Edits to an antibody Fv against acyl carrier protein

The target is acyl carrier protein from Comamonadaceae.

Target sequence: MSHPQLPTIQRIISESLLIPADRIALENPIAGLHNIDSLSFEMIIVAMEAESGKSIEPENLMPLKTVGDLADLLNKLKQTS

Starting Fv, numbered sequentially along each of VH and VL: VH: QVQLQESGPGLVAPSQSLSITCTVSGFSLTSYGVNWVRQPPGKGLEWLGMIDEFGNEVYNSALKSRLSISKDNSKSQVFLKMNSLHTDDTARYYCARLFRRALDYWGQGTTVTVSS VL: DIVLTQSPASLSASVGETVTITCRASGNIGNNLAWYQQKQGKSPQLLVYYANRLADGVPSRFSGSGSGTQYSLKINSLQPDDFGSYYCQHFSKIFTFGGGTKLEIK

Folding the sequences together gives this model.
């Protein structure tokens, strides 16, 4: 599966959840990731903000279901000035 | 409009159990965690525990043996149960939403008095 | 577990004054600190999160600062509505609240 942000989202999730990056696929549900909880999810969001230089508004969190959704959000943030 | 509202028993006898319901609206319990905090009369804030959006429960270690937190996502309700009440459990009990490592919305609180 | 020590425990000030309330952490907590205001008889309200970011609707005369183990909440040009209690808070795995600072009208 090809996504321009897959390597970046894999790194962010791997570092936040302490799981191997190559075990993280775009189709994985966020709620099914090993070690996911409120704190680790916050760590993922903060890392995405640092990566993009943009703030993520709460309304953009509501539709997120999969790792692919996180990758799509990161890609969108990097495309806006 | 984000809202949280606590509903509890008011007066409870010592050694009995406390049950409080937090009803939320304007957000989903699958998107945000909810925390319980209490405040004895004239005193500071004491965190009791939380249930997060993924269903993980975390408790104040000093109270863990007496506490149970659960939720029903479809009813937008979070439940606090505390067993073996003492008079020093008299307090105002709040539920509050977790966002950005802080509690951004609070209910108005419900007062529970533990007295014989 | 992190312990938060607030000082002073109480403080008297006049409308128009500038006050600073401090919160000391027992270990390094980075930006994981929030400030709350609680007016008499009301629920706490979030003022500051991530140490220095104002919550929505909070007047700019409030500001948070600090890092490591030392944090401050500054209130410029006190208004009558600012009197009440202030709490700092940390969250990593568990929540910890400071003991509070009561701000009273002089």
């Amino acid at each position: 599966m090809s996504h321009p942000q897959l390597p970046t989202i894999q790194r962010i999730i791997s570092e936040s959840l302490l799981i191997p990056a190559d075990r993280i696929a775009l189709e994985n549900p966020i709620a099914g990731l090993h070690n996911i909880d409120s704190l680790s999810f916050e760590m993922i969001i903060v890392a995405m903000e640092a990566e993009s230089g943009k703030s993520i508004e709460p309304e953009n969190l509501m539709p997120l279901k999969t790792v692919g959704d996180l990758a799509d959000l990161l890609n969108k943030l990097k495309q806006t000035s | 409009q984000v809202q949280l509202q606590e509903s509890g028993p008011g007066l409870v006898a010592p050694s009995q159990s406390l049950s409080i319901t937090c009803t939320v609206s304007g957000f989903s319990l699958t998107s945000y965690g909810v925390n319980w905090v209490r405040q004895p009369p004239g005193k500071g804030l004491e965190w009791l525990g939380m249930i997060d959006e993924f269903g993980n429960e975390v408790y104040n270690s000093a109270l863990k043996s007496r506490l149970s937190i659960s939720k029903d996502n479809s009813k937008s309700q979070v439940f606090l149960k505390m067993n073996s009440l003492h008079t020093d459990d008299t307090a105002r009990y709040y539920c509050a939403r977790l966002f950005r490592r802080a509690l951004d919305y609070w209910g108005q609180g419900t007062t529970v008095t533990v007295s014989s | 577990d992190i312990v938060l020590t607030q000082s002073p425990a109480s403080l008297s000030a006049s409308v128009g004054e500038t006050v600073t309330i401090t919160c000391r952490a027992s270990g390094n907590i980075g930006n994981n600190l929030a400030w709350y205001q609680q007016k008499q008889g009301k629920s706490p309200q979030l003022l500051v999160y991530y140490a220095n970011r104002l919550a929505d609707g909070v007047p700019s005369r409030f500001s948070g600062s600090g890092s490591g183990t030392q944090y401050s909440l500054k209130i410029n040009s006190l208004q009558p509505d600012d009197f009440g209690s202030y709490y700092c808070q940390h969250f990593s795995k568990i929540f910890t609240f400071g003991g509070g600072t009561k701000l009273e009208i002089k």

Every structure and binding effect described here is predicted by computation, not measured.

1. The design with VH Met50 to Thr is predicted to associate with the target about as readily as the template, initially the starting Fv. In CDR-H2, Met50 only grazes target Ser38, and Thr makes no lasting contact. VH Glu53 also loses its hydrogen bond to Ser38, so neither interaction seems important. The edit is not kept.

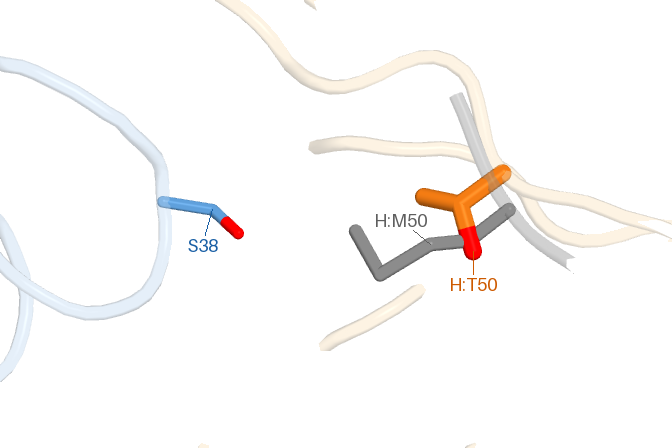
VH Met50 to Thr beside target Ser38, with the old side chain gray, the new one orange and target residues blue. Throughout, dashed lines are the polar contacts of just the one model drawn; only those that persist from model to model count as bonds in the text.

2. When VH Ser31 to Ala and VH Tyr32 to Asp are introduced, predicted binding is weakened. In CDR-H1, Ser31 rests against target Met62, while Tyr32 brushes Pro58 and Met62. Neither replacement holds a contact, although VH Asn56 gains one with target Asp37. A carboxylate probably suits this nonpolar patch poorly, but either edit could be responsible. Both are discarded.

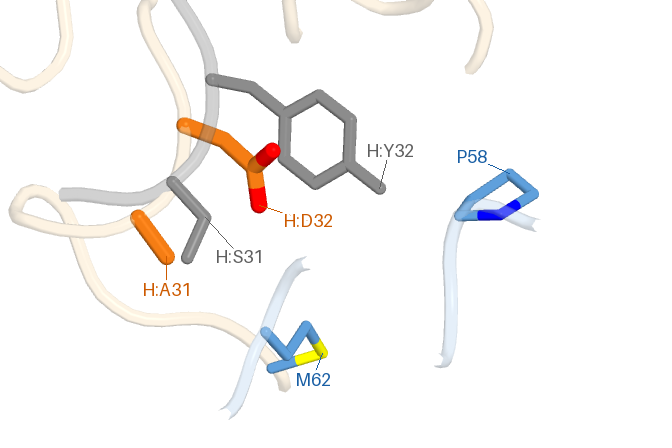
VH Ser31 to Ala and Tyr32 to Asp, with target Pro58 and Met62.

3. With VH Glu53 to Gln and VH Val58 to Ser, predicted affinity is higher than the template's. In CDR-H2, Gln53 still lies against target Ser38 but lacks the hydrogen bond that Glu makes. Position 58 has no stable contact before or after. The contacts do not explain the gain; removing a negative charge near target Asp37 may help, though the edits are not separated. This design becomes the template.

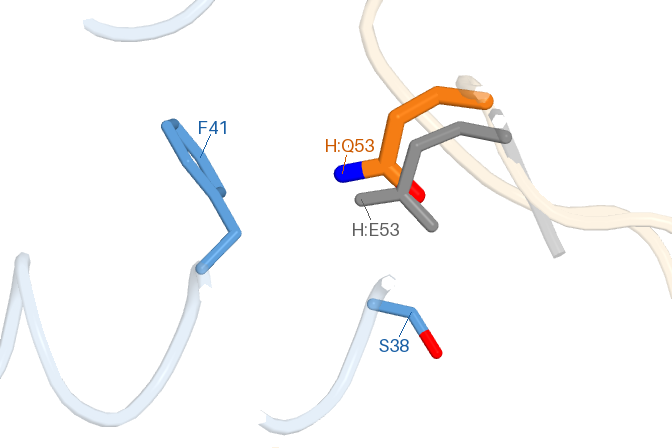
VH Glu53 to Gln, with target Ser38 and Phe41.

4. Consider VH Phe54 to Val. Relative to the template, computed affinity is greatly lowered. The CDR-H2 ring nestles among target Ile30, Ala31, Ile36, Asp37 and Phe41, a mostly hydrophobic pocket. With Val, no reliable bound arrangement emerges. Val is also hydrophobic, so the loss suggests that the pocket needs the reach and flat face of the ring. Phe54 stays.

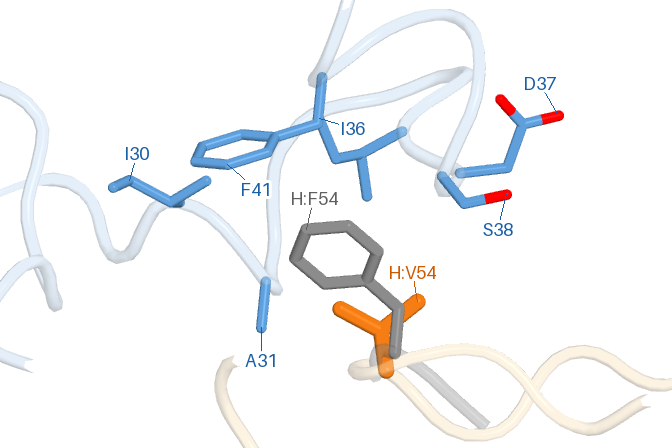
VH Phe54 to Val, overlaid on the template's pose, with target Ile30, Ala31, Ile36, Asp37 and Phe41.

5. For the VH Tyr32 to Phe design, the modelled interface binds much better. In the current template, Tyr32 touches target Pro58 and hydrogen-bonds to its backbone. Phe gives up that bond and spreads across Pro58, Leu61 and Met62. Without the hydroxyl, the ring can plausibly settle further onto this nonpolar surface. VH Ser28 gains contact with Met62, and VH Arg100 a hydrogen bond to target Ser55. These gains apparently outweigh a lost hydrogen bond from VH Ser31 to the Met62 backbone and the approach of VL Asp56 to the like-charged target Glu57. The edit joins the template.

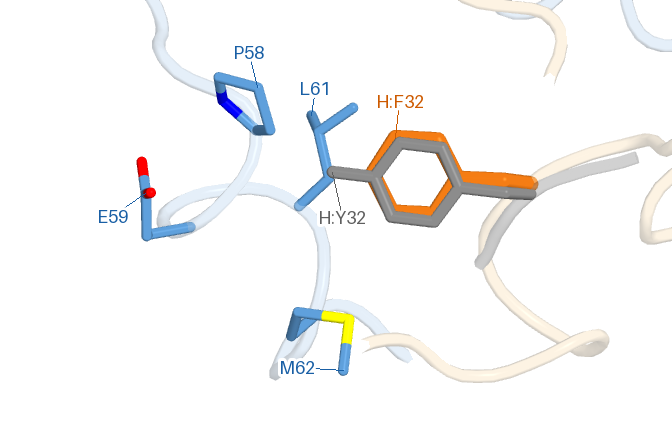
VH Tyr32 to Phe, with target Pro58, Leu61 and Met62.

6. The design with VH Arg100 to Tyr and VL Lys93 to Arg is expected to associate less readily than the template. In CDR-H3, Arg100 forms a salt bridge with target Glu57 and hydrogen bonds to Ser55 and the Ile56 backbone. Tyr instead lies against target Ile45 and Glu49, hydrogen-bonding to the latter. In CDR-L3, where Lys93 only skims target Leu39, Arg presses against it and pairs with Asp37. VL Arg53 gains a salt bridge to Glu49, while VH Gln53 leaves target Ser38. The new contacts probably fail to repay the loss of the Arg100 network. Neither edit is kept.

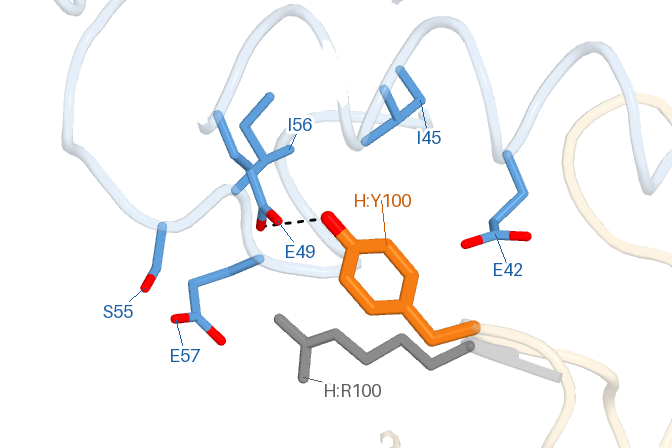
VH Arg100 to Tyr, with target Ile45, Glu49, Ser55, Ile56 and Glu57.

7. When VH Phe54 to Glu and VL Lys93 to Asn are introduced, predicted binding is severely weakened. The model cannot place the Fv with confidence, so new contacts are unknown. Lys93 has only a marginal contact with target Leu39 to lose. The likelier cause is Glu54, which would put a carboxylate into the hydrophobic pocket, beside target Asp37. The template is unchanged.

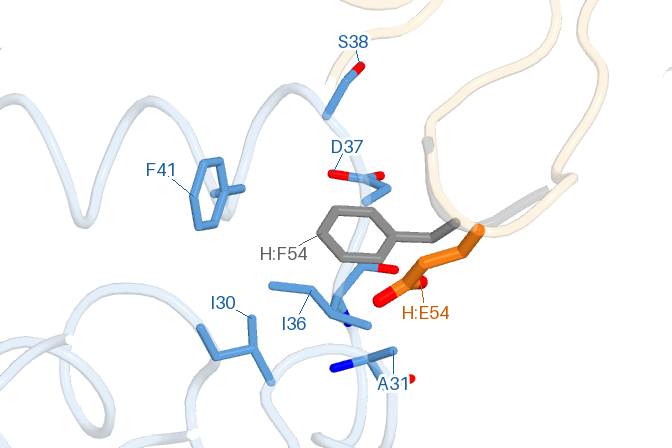
VH Phe54 to Glu, overlaid on the template's pose, with target Ile30, Ala31, Ile36, Asp37 and Phe41.

8. With VH Ser31 to Gly and VH Phe54 to Glu, affinity is computed to be far lower, again without a dependable pose. Gly removes the side chain that touches target Met62 and may loosen CDR-H1. However, the same result with two different accompanying edits points to Glu54 as the main liability. Both edits are dropped.

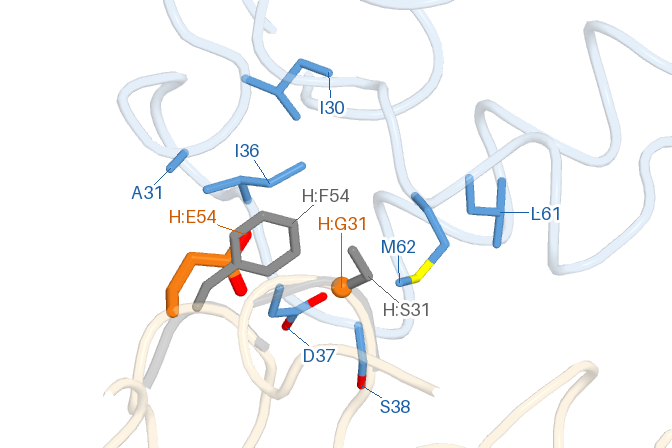
VH Ser31 to Gly and Phe54 to Glu, overlaid on the template's pose, with target Ile30, Ile36, Asp37 and Met62.

9. Consider VH Arg101 to Ser together with VL Ser92 to Asp. Predicted affinity is raised over the template's. In CDR-H3, Arg101 lies against target Glu42 and forms a salt bridge with it. Ser instead hydrogen-bonds to Glu42 through both side chain and backbone. In CDR-L3, position 92 is barely within reach of target Leu39 either way. The close approach of VL Asp56 to target Glu57 also disappears. Short hydrogen bonds may hold Glu42 better than a flexible ion pair does, although neither edit is tested alone. Both enter the template.

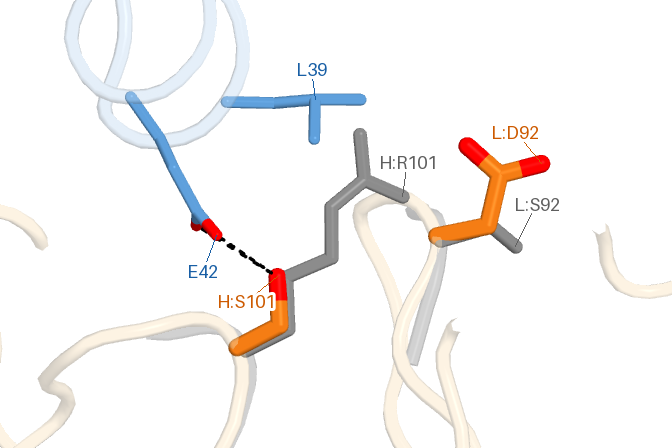
VH Arg101 to Ser and VL Ser92 to Asp, with target Leu39 and Glu42.

10. For the design with VH Asn56 to Ser and VL Phe91 to Leu, the modelled interface binds worse. In CDR-H2, Asn56 hydrogen-bonds to the backbone of target Ile36, whereas the shorter Ser merely brushes Asp37. In CDR-L3, Phe91 covers target Leu39, but Leu does not stay in contact, and VL Lys93 loses its hold on Leu39 too. A new hydrogen bond from VH Asp52 to target Ser38 seemingly cannot compensate. Either shortening could matter, and neither is kept.

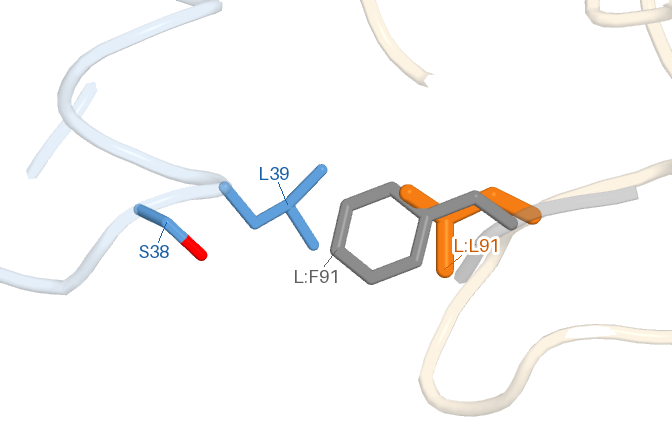
VL Phe91 to Leu, with target Ser38 and Leu39.

11. The VH Asp52 to Leu design is predicted to associate far less readily than the template. In CDR-H2, Asp52 sits against target Ser38 and hydrogen-bonds to its backbone. With Leu, the binding geometry is uncertain. A bulkier, nonpolar side chain cannot accept that bond and would probably crowd a backbone group left without a partner. Asp52 stays.

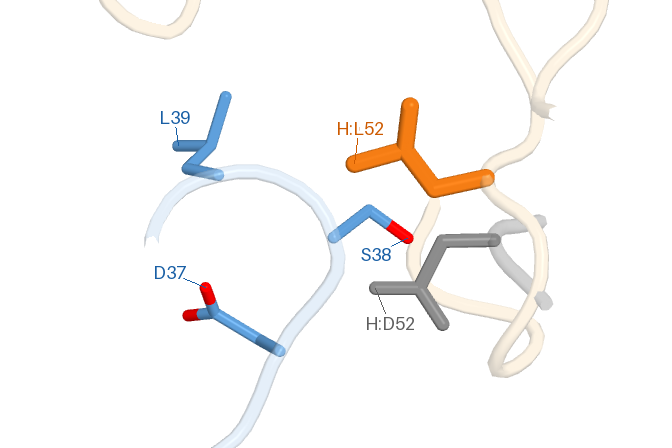
VH Asp52 to Leu, with target Asp37, Ser38 and Leu39.

12. When VH Gln53 to Met and VH Phe54 to Trp are introduced, computed binding is greatly weakened. Position 53 shifts from target Ser38 to Phe41, and Trp keeps the pocket contacts except Ile30. VH Arg97 gains contact with target Pro58, and VH Leu98 and the Arg100 backbone with Glu42. However, VH Asp52, Asn56 and Arg100 lose their hydrogen bonds to target Ser38, Ile36 and Ser55, respectively. The larger ring may sit too high and displace its neighbors, though Met53 could contribute. Both edits are discarded.

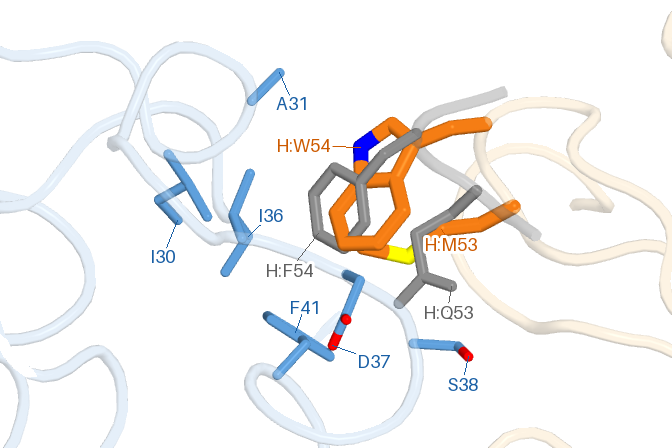
VH Gln53 to Met and Phe54 to Trp, with target Ile30, Ala31, Ile36, Ser38 and Phe41.

13. With VH Phe54 to Leu and VL Tyr50 to Thr, predicted affinity is much lower, and no trustworthy pose is found. Leu lacks the flat ring that fills the pocket. In CDR-L2, Tyr50 leans on and hydrogen-bonds to target Glu42, which Thr is probably too short to reach. The two losses cannot be separated, and the template stands.

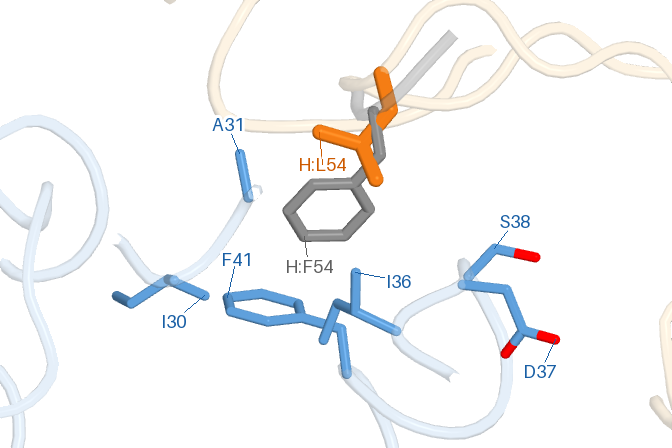
VH Phe54 to Leu, with target Ile30, Ala31, Ile36, Asp37 and Phe41.

14. Consider VH Gln53 to Val with VH Phe54 to Lys. Expected affinity is sharply lowered, and the placement of the Fv is unresolved. Val may disturb the contact of Gln53 with target Ser38. Lys could in principle pair with target Asp37, but it brings a charged, flexible chain to a pocket that appears to need a ring. Neither edit is kept.

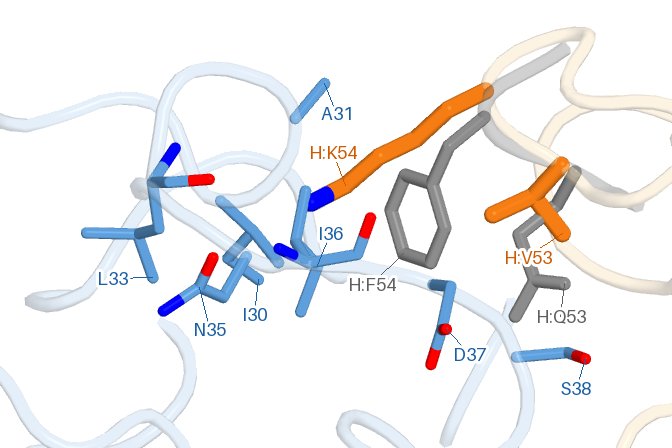
VH Gln53 to Val and Phe54 to Lys, overlaid on the template's pose, with target Ile30, Ala31, Ile36, Asp37 and Ser38.

15. For the VH Arg100 to Asn design, the modelled interface binds far worse. The bonds to target Ser55, Ile56 and Glu57 all vanish, leaving a glancing contact with Glu42. Asn can hydrogen-bond but is short and neutral. Together with the Tyr result, this suggests that the target loop calls for the length and positive charge of Arg. The edit is not kept.

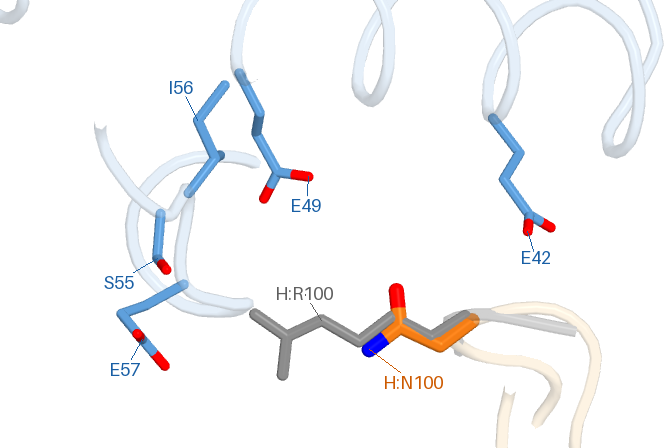
VH Arg100 to Asn, with target Glu42, Ser55, Ile56 and Glu57.

The best overall is design 9, whose interface is modelled with confidence and which is predicted to bind far better than the starting Fv. It carries VH Tyr32 to Phe, Glu53 to Gln, Val58 to Ser and Arg101 to Ser, plus VL Ser92 to Asp.

Final Fv: VH: QVQLQESGPGLVAPSQSLSITCTVSGFSLTSFGVNWVRQPPGKGLEWLGMIDQFGNESYNSALKSRLSISKDNSKSQVFLKMNSLHTDDTARYYCARLFRSALDYWGQGTTVTVSS VL: DIVLTQSPASLSASVGETVTITCRASGNIGNNLAWYQQKQGKSPQLLVYYANRLADGVPSRFSGSGSGTQYSLKINSLQPDDFGSYYCQHFDKIFTFGGGTKLEIK

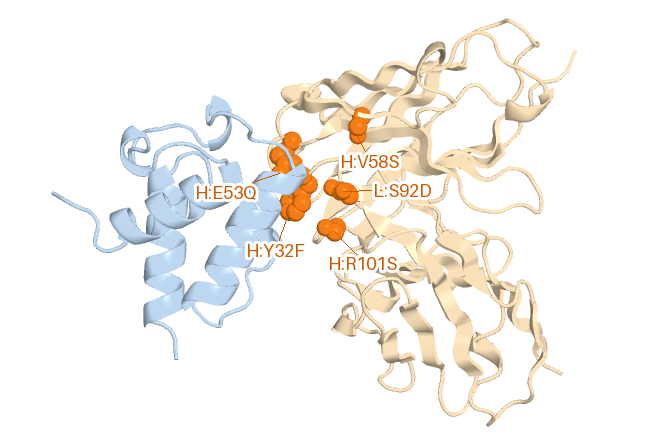
The final complex, with the target pale blue, the Fv pale orange and side chains that differ from the start as orange spheres.

The predictions favor phenylalanines on three nonpolar sites. VH Phe54 fills the pocket around target Ile30, Ile36 and Phe41. VH Phe32, helped by VH Phe99, covers the patch of target Pro58, Leu61 and Met62. VL Phe91 lies on target Leu39, though it is tested only in a paired edit.

Between these sites, the predictions favor well-placed polar groups: VH Asp52 and Asn56 for the target backbone at Ser38 and Ile36, VH Ser101 and VL Tyr50 for target Glu42, and VH Arg100 for the loop from target Ser55 to Glu57. VL Lys93 adds a salt bridge to target Asp37, and the best design has a neutral Gln at VH 53.

The edits to avoid, on these predictions, are smaller, larger or charged replacements for VH Phe54, a hydroxyl or carboxylate at VH 32, a bulky hydrophobe at VH 52 and loss of the long cation at VH 100. Although the target is acidic, positive charge seems useful only where it fits, since the best design gives up an Arg and gains an Asp.